User: What surface of the target does this nanobody cover, and how is it held at the start? The target is an acyl carrier protein from Actinomycetes.

Target: MHTDTHTGTDTHRERDEDMEKTTGTDVKEAVRTFIREELEWSGPEEHLQDGASLIDFGVIDSLSLMELGLWIGDRFGFTVEDTDMTAANFDTLDAIEAFVRRGSRT

Starting nanobody: QVQLQESGGGLVQAGGSLRLSCAASGSLLSLYTNGWYRQAPGKQRELLASISRNGRTVYADSVKDRFTISRDNAKNTVYLQINSLKPEDTAVYYCNSTERNSSIDYDSYWGQGTQVTVSS

Modelled complex:
């Protein structure tokens, strides 16, 4: 019976509870937001597709890779070491998601 | 700095195909990320396809089954093959090259555009 206490409509964002895939969707969406808002990247959204090379399309470079890696460790609660900050782990949003899953399990 | 000239547009019937060309001078296209965009009257310019310096490609979801970007480094030319054309593909098509000039800034270079008109 939680229907009418919040008729203000700003609390109607309910997509979280429906069909959301939590961990995978949350990681890639969070990283896209970090790239756009914290790194202030303003390129086309197609360069943030799951399998697009972030390095080849210039979305991230060596400095922003370091910033992203540190932010990931803080945001998802595990230690990201300098030796983890490689293209194999960070070149695509899919690779970053897989890296976070591995790091979160330890 | 790179200068870009598009060609290959025109009037075509629905279901037809065109190959757009973007010839570059003043610099080598292989030093840039190259892209094709389009703009219909009253609409925002939209990215259709990009090719990286290393030849990797991305496509807008709306066109990835019908459009193909490619680059011929020997001819210093980037192409967009546009197949199964529909009236809604009618637009001016632009070639673009971008390069990083600092850690957060990019320089962008555009051609003048080529008109594609698809009749029903």
């Amino acid at each position: 019976m939680h229907t009418d206490t919040h008729t203000g409509t700003d609390t109607h964002r309910e997509r979280d509870e429906d069909m959301e895939k939590t961990t995978g969707t949350d990681v890639k969406e969070a990283v896209r937001t970090f790239i756009r808002e914290e790194l202030e990247w303003s390129g086309p959204e197609e360069h943030l597709q799951d399998g697009a090379s972030l390095i080849d399309f210039g979305v991230i470079d060596s400095l922003s890779l370091m910033e992203l890696g540190l932010w990931i460790g803080d945001r998802f609660g595990f230690t990201v070491e300098d030796t983890d900050m490689t293209a194999a782990n960070f070149d695509t949003l899919d690779a970053i998601e897989a890296f976070v899953r591995r790091g979160s399990r330890t | 700095q790179v200068q870009l000239q598009e060609s290959g547009g025109g009037l075509v019937q629905a279901g037809g195909s065109l190959r757009l060309s973007c010839a570059a001078s003043g610099s080598l296209l292989s030093l840039y990320t190259n892209g094709w965009y389009r703009q219909a009257p009253g609409k925002q310019r939209e990215l259709l396809a990009s090719i990286s310096r290393n030849g990797r490609t991305v496509y807008a979801d709306s066109v990835k089954d019908r459009f193909t970007i490619s680059r011929d480094n020997a001819k210093n030319t980037v192409y967009l093959q546009i197949n199964s054309l529909k009236p809604e593909d009618t637009a001016v098509y632009y070639c673009n090259s971008t390069e990083r000039n600092s850690s957060i800034d990019y320089d962008s270079y555009w051609g003048q555009g080529t008109q594609v008109t698809v009749s029903s």

Model: It covers a short helical stretch and the neighbouring loops, roughly Pro44 to Asp61. The binder's CDR2 lies across the target's His47, Asp56 and Phe57, while CDR3 reaches Gly58 and Asp61. Numbering is sequential along each chain, with no antibody scheme. All structures and outcomes here are predictions, with no measured affinities behind them.

User: Suppose the first step changes the binder's Ser52 to Asn and Ser103 to Phe. What happens to binding?

Model: Predicted binding decreases sharply. Ser52 in CDR2 rests against the target's Asp56 and Phe57, while Ser103 in CDR3 only grazes Asp61. The variant has no reliable pose, so crowding by the larger side chains is only a guess.

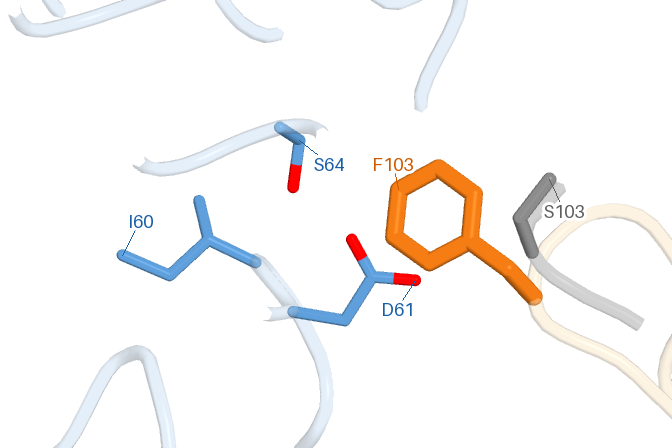
Ser103 to Phe, overlaid on the earlier pose near target Ile60, Asp61 and Ser64, with the old side chain gray, the new orange and target residues blue. The close-ups each come from a single predicted structure, whose polar contacts are dashed; some don't hold up in repeat predictions, and the text doesn't count them.

User: How would you characterise the impact of Ser50 to Gly, Thr57 to Trp, Ser103 to Asn and Tyr106 to Leu on the bound state?

Model: The modelled bound state is destabilised. Ser50 hydrogen-bonds to the target's His47 and Tyr106 to its Gly58 backbone, which neither new side chain can do. The binder shifts to another pose, where the four new residues merely brush the target's Ile55, Leu63, Leu65 and Met66.

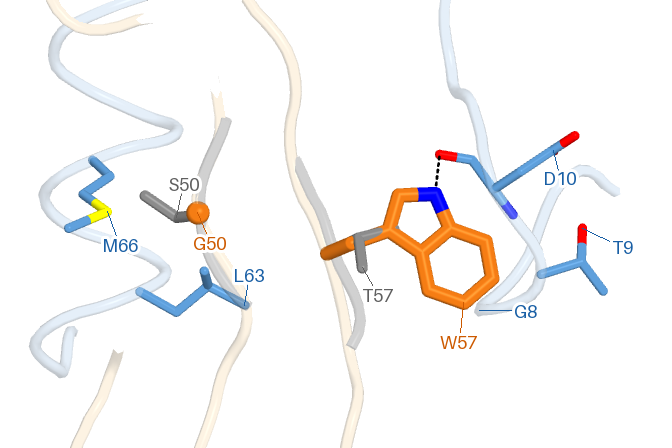
Ser50 to Gly and Thr57 to Trp, overlaid in the new pose, with target residues including Leu63 and Met66.

User: Say whether Ser50 to Gln, Ile51 to Leu, Ser52 to Glu and Arg100 to Phe hurt or help.

Model: They are predicted to hurt badly, leaving no dependable pose. Phe cannot replace Arg100's salt bridge to the target's Asp61, and Glu52 would bring negative charge beside its Asp56. Either could contribute, as could the other two changes.

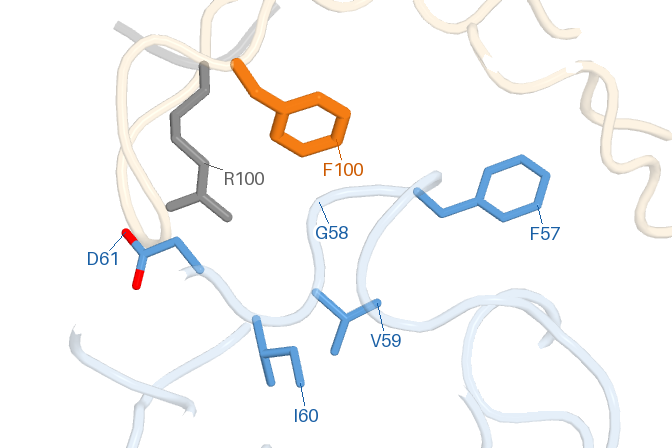
Arg100 to Phe, overlaid on the earlier pose beside target Phe57 through Asp61.

User: Do Arg53 to Asp, Asn54 to Arg, Arg56 to Ser and Ile104 to Ser favour or disfavour binding?

Model: They favour predicted binding, and this becomes the running best. The binder's Arg56 gives up a hydrogen bond to the target's Ser53 and salt bridges to Asp56 and Asp91. Its replacement, Ser56, hydrogen-bonds to Asp56 and nestles against Phe57. Arg54 touches that aspartate without Asn54's hydrogen bond, Asp53 skims it, and Ser104 gains a backbone hydrogen bond to the target's Ser42. CDR3 loses its Asp61 salt bridge and Tyr106's bond to Gly58, so a closer CDR2 fit may outweigh those links.

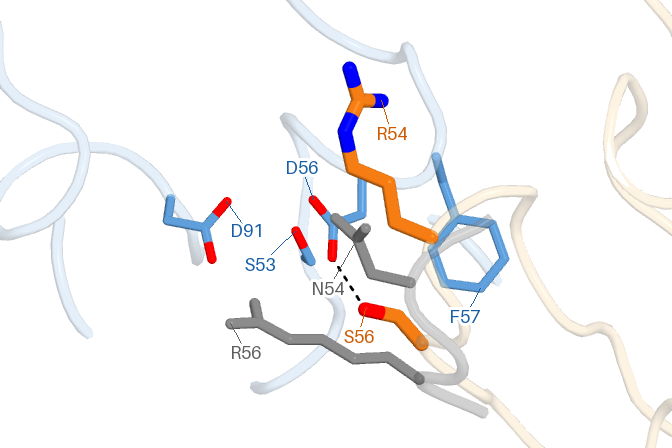
Arg56 to Ser and Asn54 to Arg, with target Ser53, Asp56, Phe57 and Asp91.

User: Up, down or flat for Ser50 to Ile with Tyr59 to Ile?

Model: Far down in the prediction, with no trustworthy pose. Ile50 lacks the hydroxyl that bonds to the target's His47. Tyr59 holds the target's Gln49 through its backbone, which Ile could also do, so position 50 is the likelier cause.

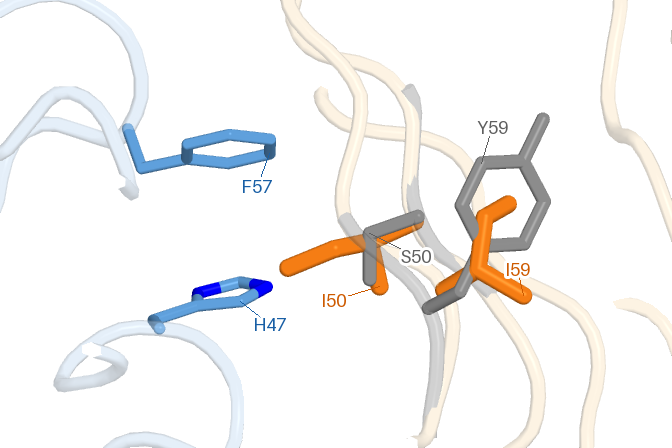
Ser50 to Ile and Tyr59 to Ile, overlaid on the earlier pose with target His47 and Phe57.

User: What happens to binding on reverting Ser56 to Arg and Ser104 to Ile?

Model: Computed binding decreases steeply. Arg56 regains the target's Ser53 and both salt bridges but loses serine's packing on Phe57, while Ile104 lets go of the target's Ser42. Even a new hydrogen bond from binder Ser52 to target Asp56 does not compensate. At least one of the two reverted serines appears to matter.

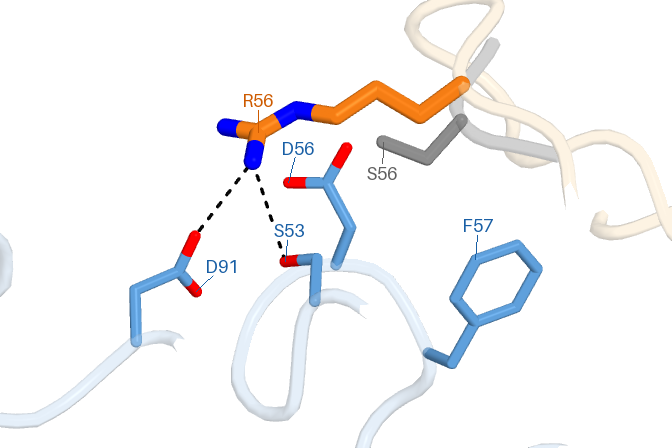
Ser56 to Arg, with target Ser53, Asp56, Phe57 and Asp91.

User: How do Ser50 to Thr and Ser56 to Tyr affect the bound state?

Model: It is strongly destabilised in the model, and no pose is convincing. Both changes keep a hydroxyl but add bulk where serines bond to the target's His47 and Asp56. Space beside the target's Phe57 may be tight.

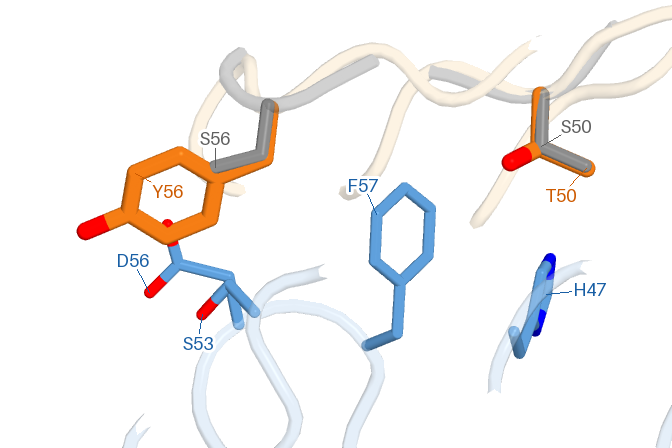
Ser56 to Tyr and Ser50 to Thr, overlaid on the earlier pose with target His47, Ser53, Asp56 and Phe57.

User: Do Ser50 to Arg, Arg54 to Ser, Ser56 to Arg and Arg100 to Ala hurt or help?

Model: They are expected to hurt greatly, and no pose can be trusted. Arg100 by now hardly reaches the target's Gly58, so suspicion falls on CDR2, where two closely packed serines become long arginines. An acidic target does not seem to welcome positive charge everywhere.

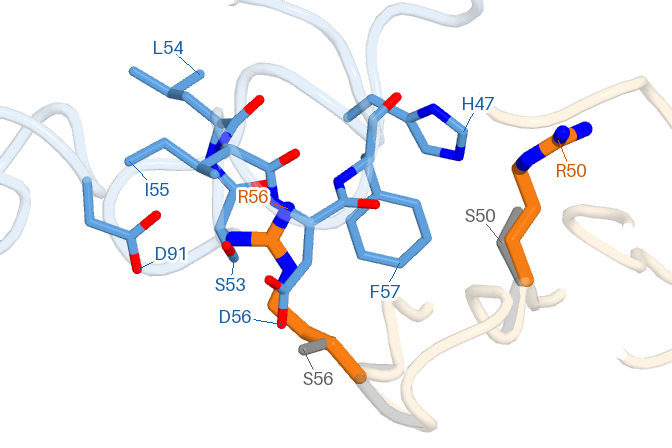
Ser56 to Arg and Ser50 to Arg, overlaid on the earlier pose with target His47, Ser53 through Phe57, and Asp91.

User: Comment on whether Ser50 to Tyr with Arg54 to Gly favours or disfavours binding.

Model: It strongly disfavours predicted binding, and the pose becomes uncertain. Tyrosine would need far more room against the target's His47 and Phe57, and glycine removes the side chain lying on its Asp56.

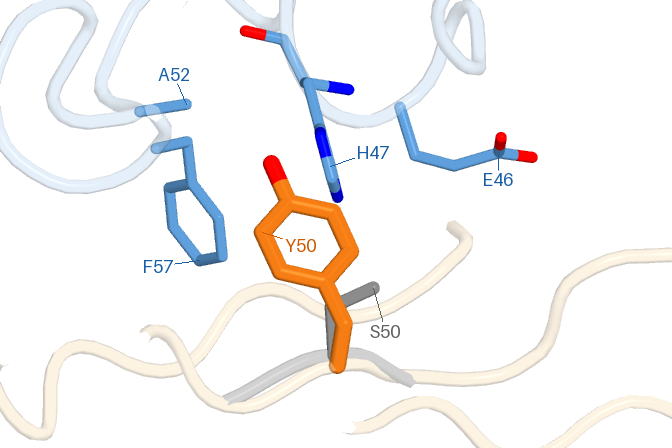
Ser50 to Tyr, overlaid on the earlier pose with target Glu46, His47, Ala52 and Phe57.

User: Is Arg54 to Asn with Ser103 to Phe up, down or flat?

Model: Well down, by prediction, without a credible pose. Asn54 removes a positive charge beside the target's Asp56, though the starting design manages with it. Ser103 has no lasting contact to lose, but Phe there has now featured in two large drops and may also be responsible.

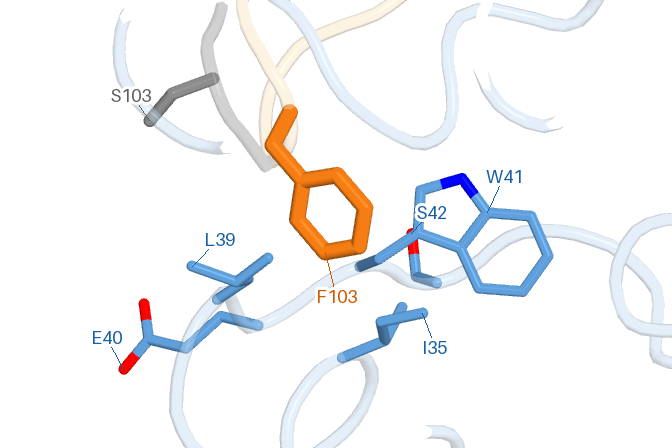
Ser103 to Phe, overlaid on the earlier pose near target Leu39, Glu40, Trp41 and Ser42.

User: Suppose we change Leu29 to Asp and Tyr106 to Lys. What happens?

Model: Predicted binding increases, and both changes join the running best. Neither position, in CDR1 and CDR3 respectively, holds the target before or after, so the contacts do not explain the gain.

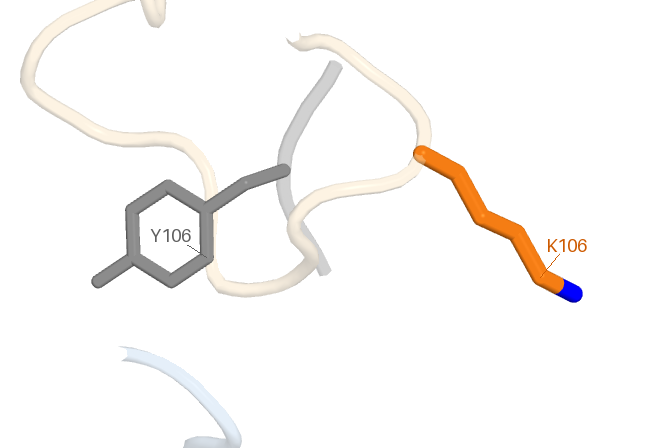
Tyr106 to Lys, overlaid in the new pose, with no target residue near enough to draw.

User: What is the impact of Tyr32 to Phe and Ser103 to Glu on the bound state?

Model: The computed bound state is stabilised, and both carry forward. Tyr32 in CDR1 has no steady contact, whereas Phe32 settles onto the target's Asp56, Phe57 and Gly58. Ser103, which in the preceding design touches the target's Trp41 and bonds to Ser42, gives way to a Glu that holds neither. Ser50 also packs less on the target's His47. The new aromatic contact plausibly outweighs these losses, though it is not tested alone.

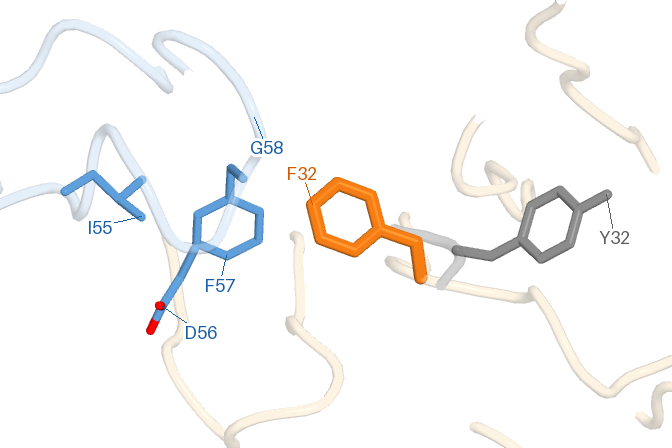
Tyr32 to Phe, with target Ile55, Asp56, Phe57 and Gly58.

User: Would Phe32 to Asn and Val58 to Met hurt or help?

Model: They hurt considerably in the model. Asn32 loses all the ring's contacts. Met58 keeps the target's Glu46 and Phe57 but trades valine's packing on His47 and Ala52 for Gln49. Both the ring and the compact valine may suit this surface better.

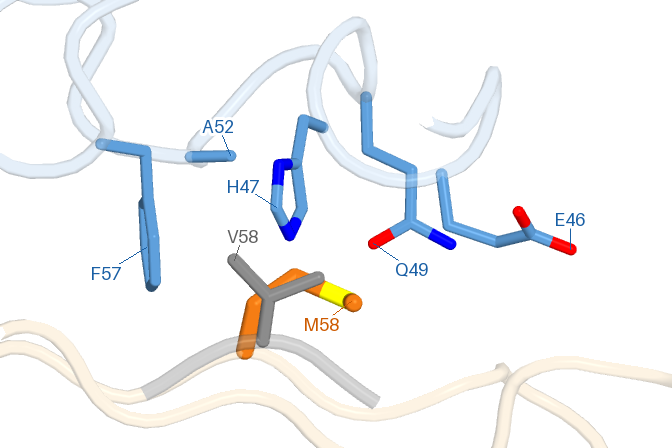
Val58 to Met, with target Glu46, His47, Gln49, Ala52 and Phe57.

User: Do Phe32 to Tyr and Ser56 to Lys favour or disfavour binding?

Model: They do neither, as predicted binding is about the same, and the running best stays. Both positions stop packing on the target's Phe57. In exchange, Tyr32 hydrogen-bonds to the backbone of its Ile55 and Asp56, and Lys56 forms salt bridges with Asp56 and Asp91. Binder Ser52 also bonds to Asp56, while binder Asp53 comes unfavourably close to that like charge. Gains and losses seem to cancel, so position 56 can accept a long side chain in some settings.

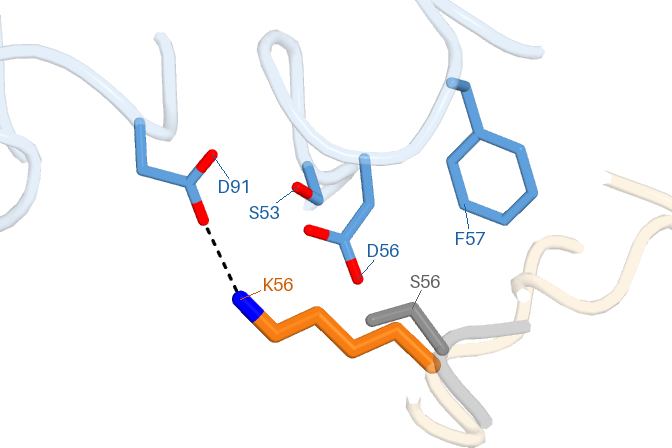
Ser56 to Lys, with target Ser53, Asp56, Phe57 and Asp91.

User: Up, down or flat for Ser50 to Phe and Arg54 to Lys?

Model: Sharply down, as computed. Phe50 packs against the target's Pro44, His47 and Phe57, but the His47 hydrogen bond disappears, along with Val58's contact there. Lys54 still touches the target's Asp56 but lacks the salt bridge Arg54 makes in the running best. Added packing apparently cannot replace these polar links.

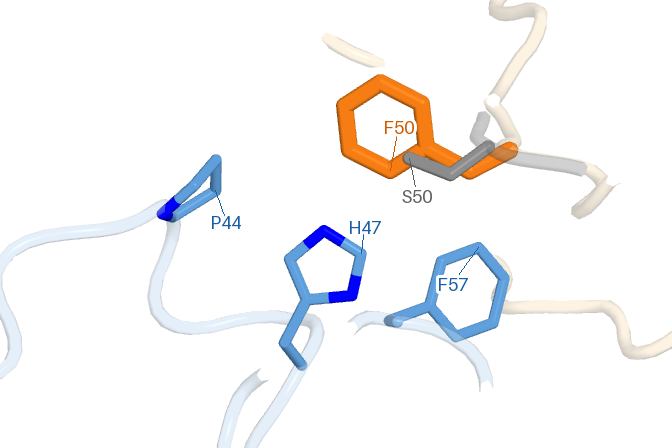
Ser50 to Phe, with target Pro44, His47 and Phe57.

User: What happens to binding with Thr33 to Val and Ser108 to Glu?

Model: Predicted binding stays roughly put, and neither change is kept. Val33 rests on the target's Phe57 as the similarly shaped threonine does, suggesting the hydroxyl is dispensable. Position 108 has no steady contact either way.

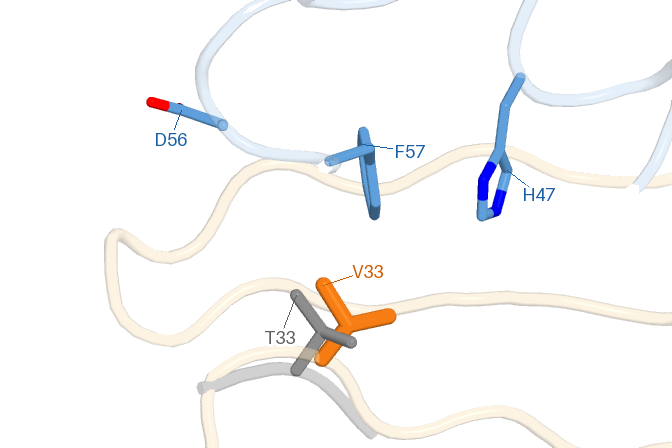
Thr33 to Val, with target His47, Asp56 and Phe57.

User: Which design comes out best overall?

Model: The one from step twelve, predicted to bind far better than the start, with a confidently modelled interface. It carries Leu29 to Asp, Tyr32 to Phe, Arg53 to Asp, Asn54 to Arg, Arg56 to Ser, Ser103 to Glu, Ile104 to Ser and Tyr106 to Lys.

Final nanobody: QVQLQESGGGLVQAGGSLRLSCAASGSLDSLFTNGWYRQAPGKQRELLASISDRGSTVYADSVKDRFTISRDNAKNTVYLQINSLKPEDTAVYYCNSTERNSESDKDSYWGQGTQVTVSS

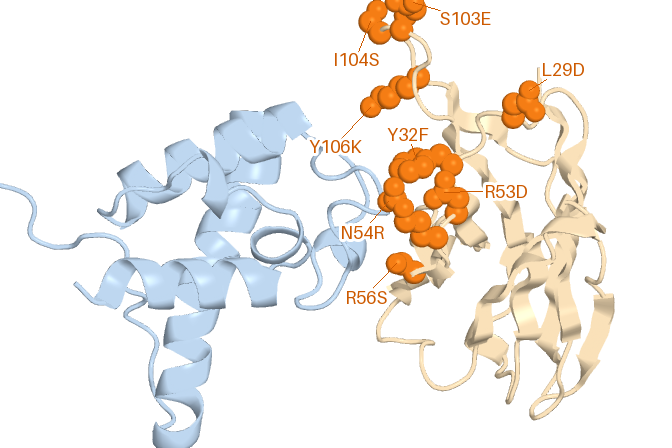
The whole final complex, with the target pale blue, the binder pale orange and side chains differing from the start as orange spheres.

User: So what does this target want from a binder?

Model: The predictions favour a close fit around the target's Phe57, Asp56 and His47, mostly from CDR2 and CDR1. Phe57 is surrounded by an aromatic ring at binder position 32, Thr or Val at 33, serines at 50, 52 and 56, and a compact Val58. The target's Asp56 takes a hydrogen bond from Ser56 and a salt bridge from Arg54, although Lys56 paired with Tyr32 does about as well. Its His47 pairs with the Ser50 hydroxyl. At the edge, the binder's Leu47 and Ala60 meet the target's Glu46, and its Tyr59 backbone holds Gln49.

The predictions argue against replacing Ser50 or Arg54, enlarging Ser52, putting Phe at 103, or restoring Arg56 with Ile104. Changes always come in groups, so these are patterns rather than isolated effects, but they favour preserving small, well-placed polar side chains over adding bulk or salt bridges at their expense.